The target is a PAAR domain-containing protein from Pseudomonas.

Target sequence: MQQNYLLTISDLFLTRKGVRCGACSEVAILDDGVEVDRVVFSGKTTHFRRCYKGKPGLSAVITSGPGSIEMKPGLLGMTTDKVVGAYPV

Starting nanobody, numbered sequentially along the chain: EVQLVESGGGLVQTGDSLRLSCAASGSTSGIKIMAWFRQAPGKQRELVARVFSDGTPYYADFAKVRFTISRDTAKQTVYLQMSSLRPEDTAVYYCAVFVRARLYWGQGTQVTVSS

Predicted structure:
């Protein structure tokens, strides 16, 4: 009962006096709306993607810090190479 | 249990303004985040704006100039003021709150912007 996900954070930075600085954002991993795990992103980036393994049906929301978060499931039968977005949608 | 009641959606013309409201009721103690998301047909649901319990807002890039999120803590209500509306803003807008390790969603309110 394991699903590969691509977890993507966008616009991970704070702007202070017109300068982009590093930031820390916390992401709740949700099972049917209930937090079951927490992932922290730290750094300065407009776009960063990592793999996440868990049960099917998970979603993600930012609970602290800047940016936006996207969590997409991998396709059935995908290899590690396909997890990096080889398929559309 | 938290219940969300959204209002303010509708059909408007390009250039119009619209104010969305979402009132939270029930066990609302400890709400950490109130937010607006939107989902256009055939697209994924995307964040529009969120506001933390300290009043700090965050906006998606497309919303930074034209939209304003605000929160009335006494009423446990979040607002989205939308101005200079464009056809691309047509979507179902969803209210969301995060409290006690749980995310709650409203049923959504339709916003349609015609030419």

All structures and binding changes here are computed, and none is confirmed by measurement.

Q: The binder's R50, in CDR2, packs against target I62 and hydrogen-bonds to the backbone of target G65 and G67. What does R50T do to predicted binding?

A: It greatly impairs predicted binding, leaving no reliable pose. Threonine is probably too short to reach the backbone of that loop.

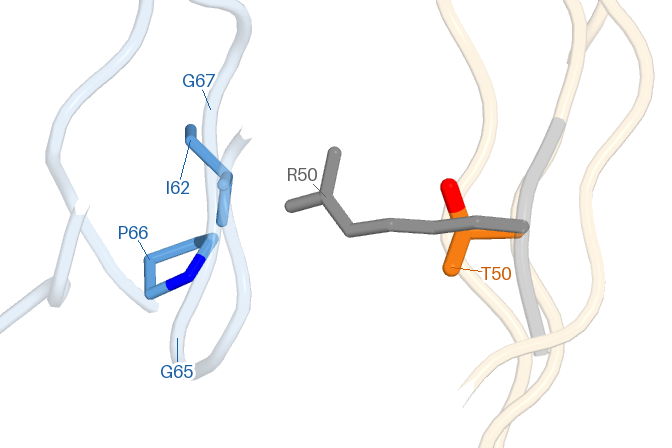
R50T overlaid on the baseline pose near target I62, G65 and G67, with the old side chain gray, the new one orange and target residues blue. Here and below, any dashes link polar atoms that lie close in one sampled model; the text follows the consensus of the predictions, so the two can differ.

Q: In CDR3, binder F98 rests on target A28, E35, V61 and T63. Would F98M be expected to hurt binding?

A: Yes, it is predicted to hurt. Methionine keeps only target T63, suggesting that a slim, flexible chain cannot cover these strands as a broad ring does.

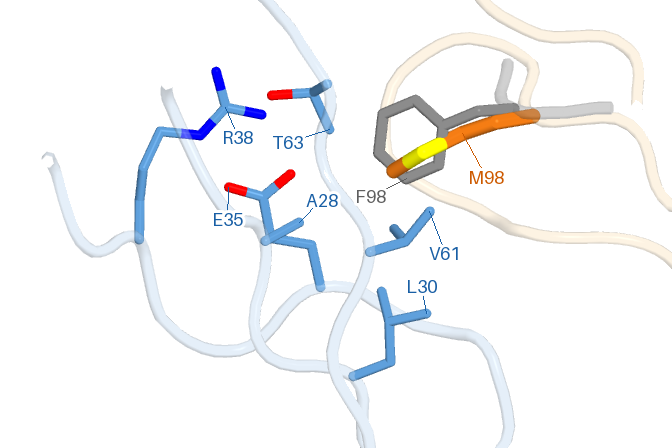
F98M with target A28, E35, V61 and T63.

Q: Binder R50 holds target I62, G65 and G67, while its CDR2 neighbor F52 lies on target T63 and S64. How does R50E+F52I compare with the baseline?

A: It probably falls far short, and no convincing complex emerges. Glutamate cannot donate arginine's hydrogen bonds, though either edit could be responsible.

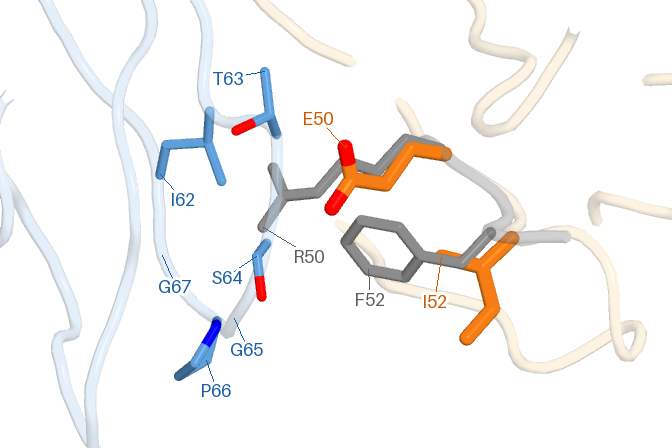
R50E+F52I on the baseline pose, beside target I62 through G67.

Q: In CDR3, binder A101 and L103 form backbone hydrogen bonds with target E35 and G33 respectively, and L103 also touches target L30. Is A101L+L103F predicted to bind more weakly or more strongly?

A: Much more weakly, the prediction suggests. Its placement is uncertain; the added bulk may disturb the backbone pairing.

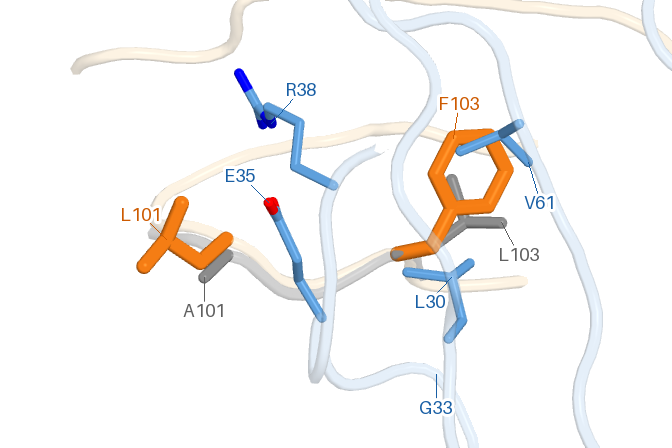
A101L+L103F near target L30, G33 and E35.

Q: What follows from L103V alone, at the binder leucine that meets target L30 and G33?

A: Predicted binding drops sharply, with no dependable pose. Valine is shorter and branches close to the backbone, so it may both miss target L30 and strain the bond to G33.

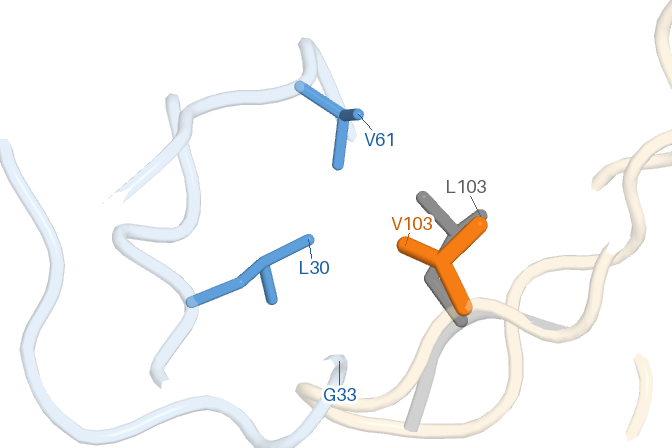
L103V on the baseline pose, with target L30, G33 and V61.

Q: Would R50H+F52L, replacing the binder's contacts with target I62 through G65 and G67, be harmful?

A: Yes, severely, according to the prediction. The model cannot settle on a complex. Histidine lacks arginine's reach, a plausible cause, but the leucine's share is unknown.

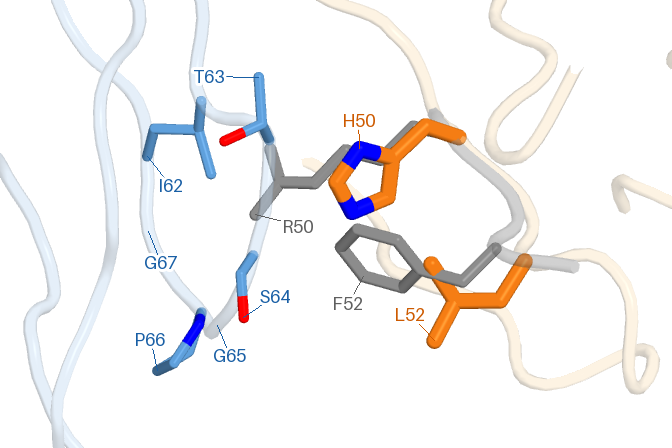
R50H+F52L on the baseline pose, along target I62 through G67.

Q: Binder Y58, in CDR2, leans on target P66 and G67, and L103 meets target L30 and G33. How does Y58N+L103M measure up?

A: It probably underperforms the baseline. Methionine keeps the backbone bond and packs against target L30 and G33, while asparagine only grazes the loop. Losing the ring may be the cost, although the edits are not separated.

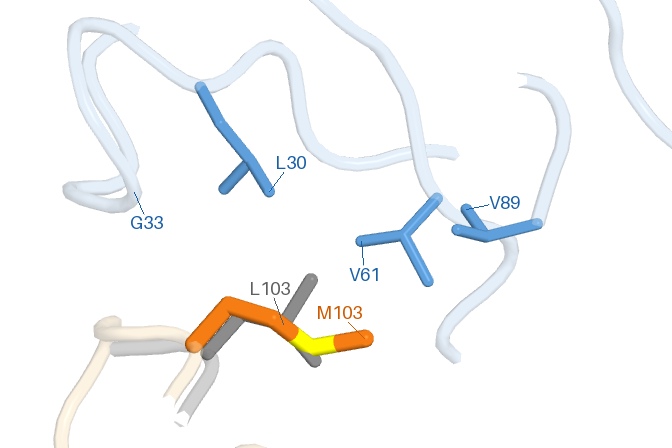
L103M with target L30, G33 and V61.

Q: Would L103F by itself, at the binder's contact with target L30 and G33, weaken or strengthen predicted binding?

A: Weaken it, most likely. Phenylalanine retains both contacts and adds target V61, so the contacts do not explain the decline. A101L+L103F fares worse still, suggesting that A101L adds damage in that pair.

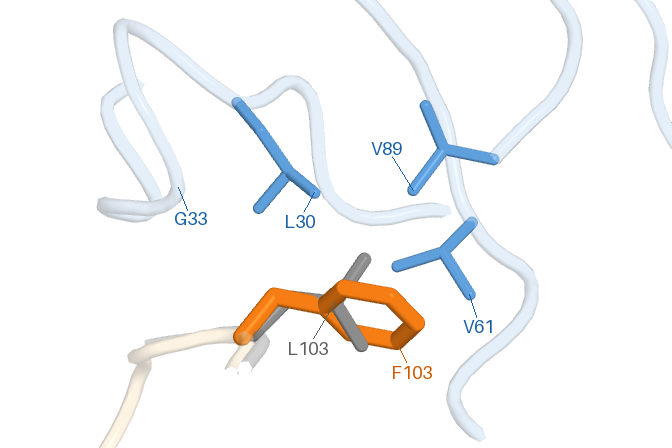
L103F with target L30, G33 and V61.

Q: Binder F98 covers target A28, E35, V61 and T63, and L103 adjoins target L30 and G33. What is the effect of F98I+L103D?

A: Binding is predicted to suffer badly, and no credible pose remains. Removing the ring and putting a charge beside the target's hydrophobic L30 could each contribute.

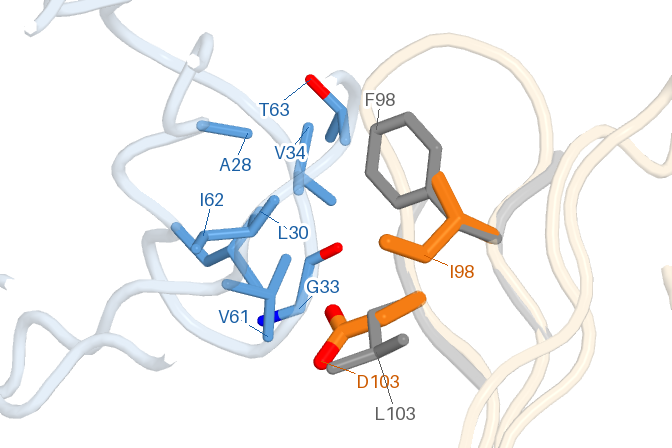
F98I+L103D on the baseline pose, near target A28, L30, G33 and V61.

Q: Binder F52 sits on target T63 and S64, and R102 in CDR3 on target V34. Would F52Y+R102Y hurt?

A: Yes, a large loss is predicted. With the pose unresolved, it is unclear whether the added hydroxyl at 52 or the ring at 102 is at fault.

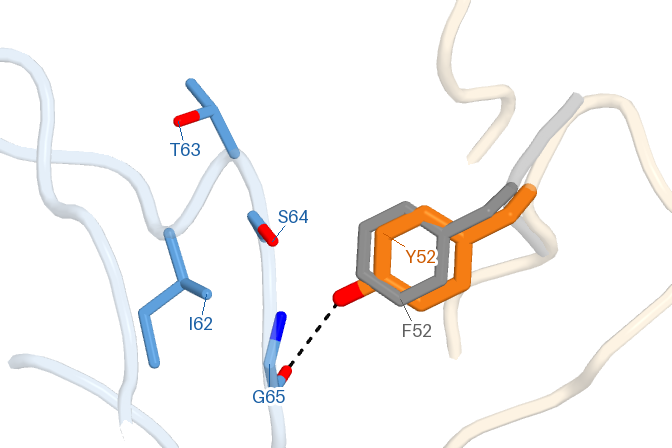
F52Y beside target T63, S64 and G65.

Q: How does Y58I+F98S fare, replacing the binder's rings on target P66 and G67 and on target A28, E35, V61 and T63?

A: It probably trails the baseline by a wide margin. No trustworthy arrangement appears, perhaps because two flat packing surfaces disappear together.

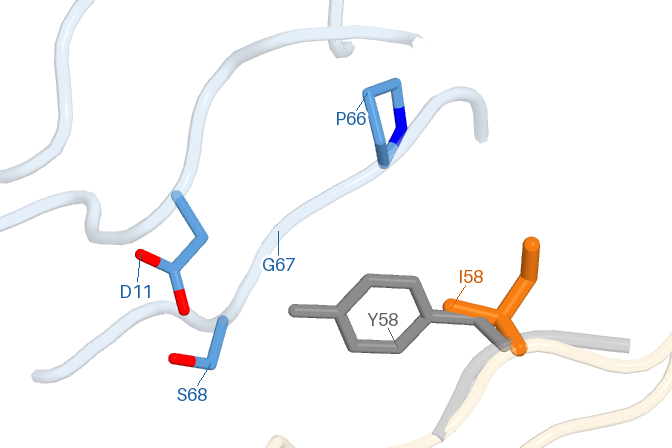
Y58I on the baseline pose, near target P66 and G67.

Q: Binder A101 contacts target E35 through a backbone hydrogen bond. Is A101R predicted to bind more weakly or more strongly?

A: More strongly, by the prediction, and it becomes the baseline. Arginine preserves that bond and also packs against target E35. Positive charge near the glutamate may help, although no salt bridge is modelled.

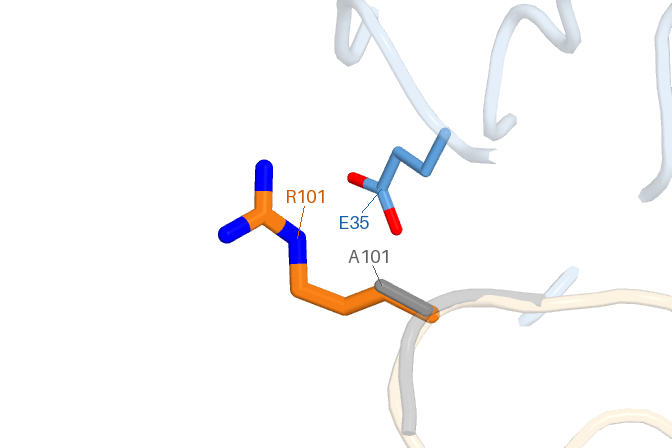
A101R beside target E35.

Q: In this baseline, binder Y58 touches target G67, and F98 touches target A28, V61 and T63. What does Y58E+F98L do?

A: It strongly impairs predicted binding, yielding no secure pose. Again both rings are gone, and glutamate and leucine probably cannot replace their packing.

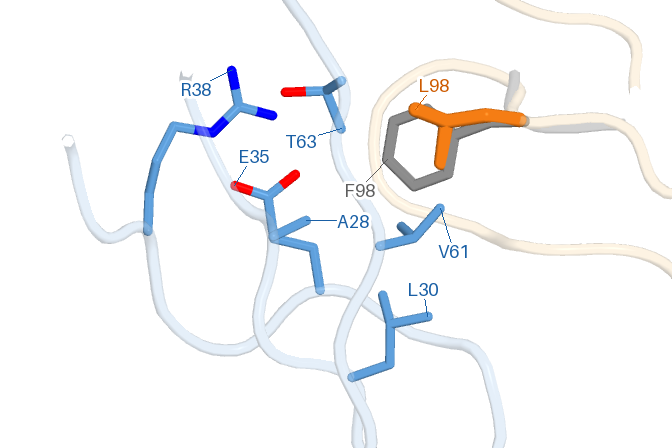
F98L on the baseline pose, with target A28, V61 and T63.

Q: Would Y58F hurt, at the binder tyrosine resting on target G67?

A: No, it likely has no real effect, and the baseline stays. Phenylalanine packs against target P66 and G67, suggesting that the hydroxyl is dispensable.

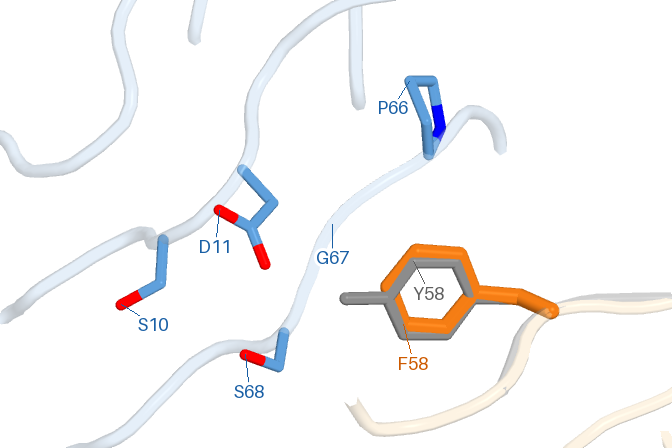
Y58F with target P66 and G67.

Q: Binder I33, in CDR1, touches target T63, while R50 holds target I62, G65 and G67. How does I33H+R50Y compare?

A: It probably does far worse, with no well-defined pose. Every variant lacking R50 shares this fate, which points to the lost arginine without clearing the histidine.

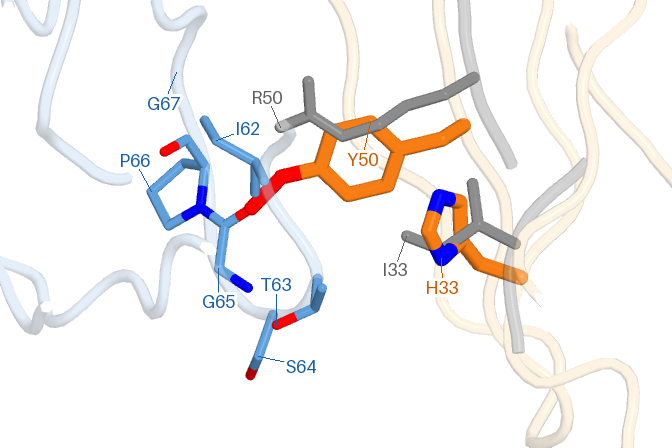
I33H+R50Y along target I62 through G67.

Q: Binder I33 and F98 both touch target T63, and F98 also reaches target A28 and V61. Would predicted binding be weaker or stronger with I33R+F98P?

A: Far weaker, most likely, and the variant's docking is uncertain. Proline removes the ring's broad face and may distort CDR3; arginine's part cannot be separated.

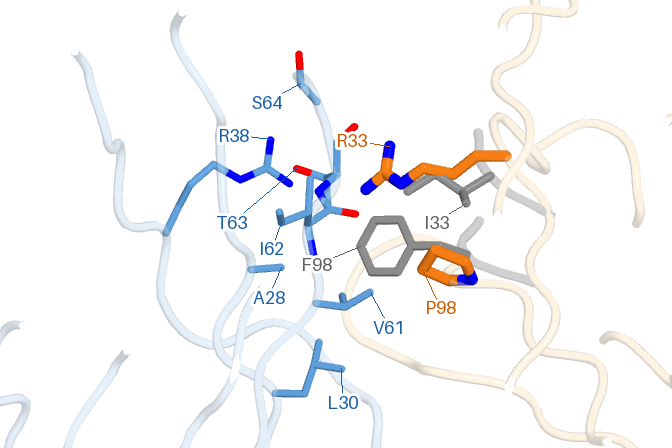
I33R+F98P on the baseline pose, near target A28, V61 and T63.

Q: With A101R in place, what does L103F do at the binder's contact with target L30 and G33?

A: It impairs predicted binding again. The new ring keeps those contacts and reaches target V61, but binder F98 loses target A28 and V61. The two rings may compete for space.

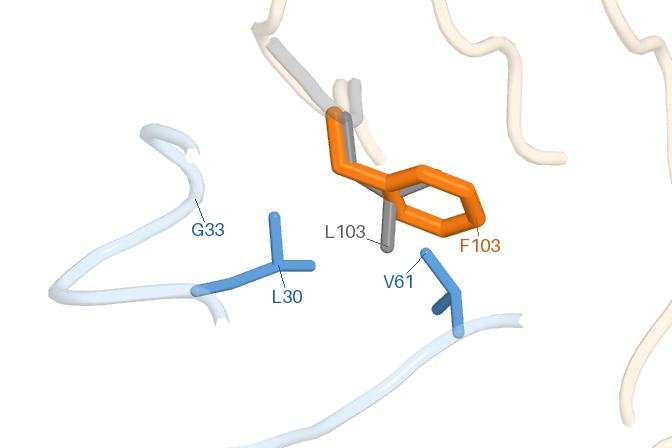
L103F with target L30, G33 and V61.

Q: Binder F52 now lies along target T63, S64 and G65, while S53 in CDR2 has no lasting target contact. Would F52E+S53G hurt?

A: No, it is expected to help, and it becomes the baseline. E52 packs against target S64 and hydrogen-bonds to the G65 backbone, while G53 stays off the target. Binder Y58 shifts from target G67 to G65, and F98 regains target E35. A polar side chain may suit this exposed backbone, or glycine may relax CDR2; neither is tested alone.

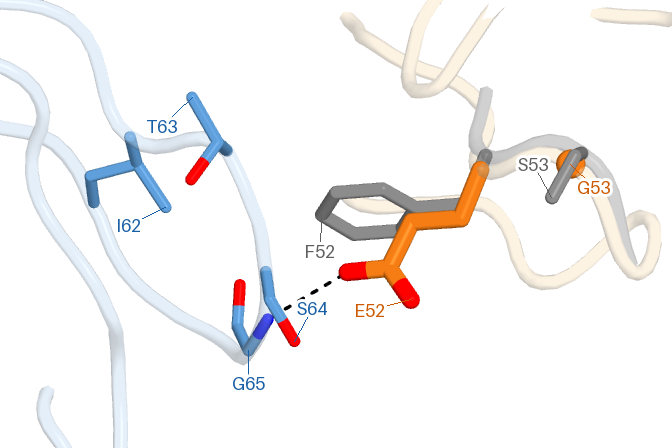
F52E+S53G beside target T63, S64 and G65.

Q: Binder I33 touches target T63, and P57 in CDR2 makes no consistent target contact. How does I33F+P57I compare with the baseline?

A: It probably outperforms it and is carried forward. F33 spans target V61 and T63, I57 stays clear of the target, and binder R50 loses its bond to target G67. The ring may cover hydrophobic V61 better, though removing proline could also matter.

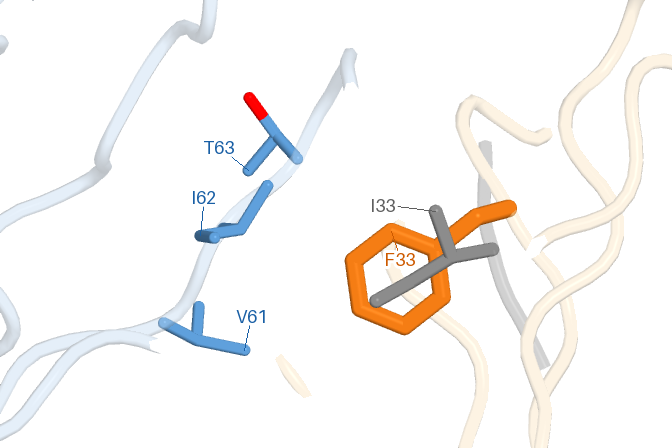
I33F with target V61, I62 and T63.

The best design overall carries I33F+F52E+S53G+P57I+A101R, with a confidently modelled interface and much better predicted binding than the start.

Final sequence: EVQLVESGGGLVQTGDSLRLSCAASGSTSGIKFMAWFRQAPGKQRELVARVEGDGTIYYADFAKVRFTISRDTAKQTVYLQMSSLRPEDTAVYYCAVFVRRRLYWGQGTQVTVSS

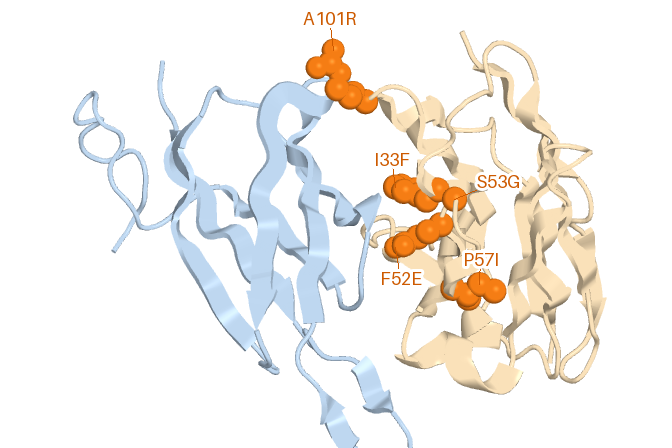
The final complex, with the target pale blue, the binder pale orange and the changed side chains as orange spheres.

Q: What does this target want from a binder?

A: The predictions favor aromatic cover over the target's strands: binder F98 on A28, E35 and T63, and F33, introduced alongside I57, on V61 and T63. At the target's I62 to P66 stretch, they favor binder R50 for reach and backbone hydrogen bonding, E52 together with G53, and tyrosine or phenylalanine at 58.

CDR3 does best with backbone pairing to target G33 and E35, arginine at 101, and leucine at 103 against target L30, with R102 retained on target V34. In the final model, binder K32 also forms a salt bridge with target E26, and binder D61 sits near the like-charged target D11; neither position is tested.

The predictions argue against replacing binder R50, giving up the ring at 98, or exchanging L103 for the shorter valine or bulkier phenylalanine.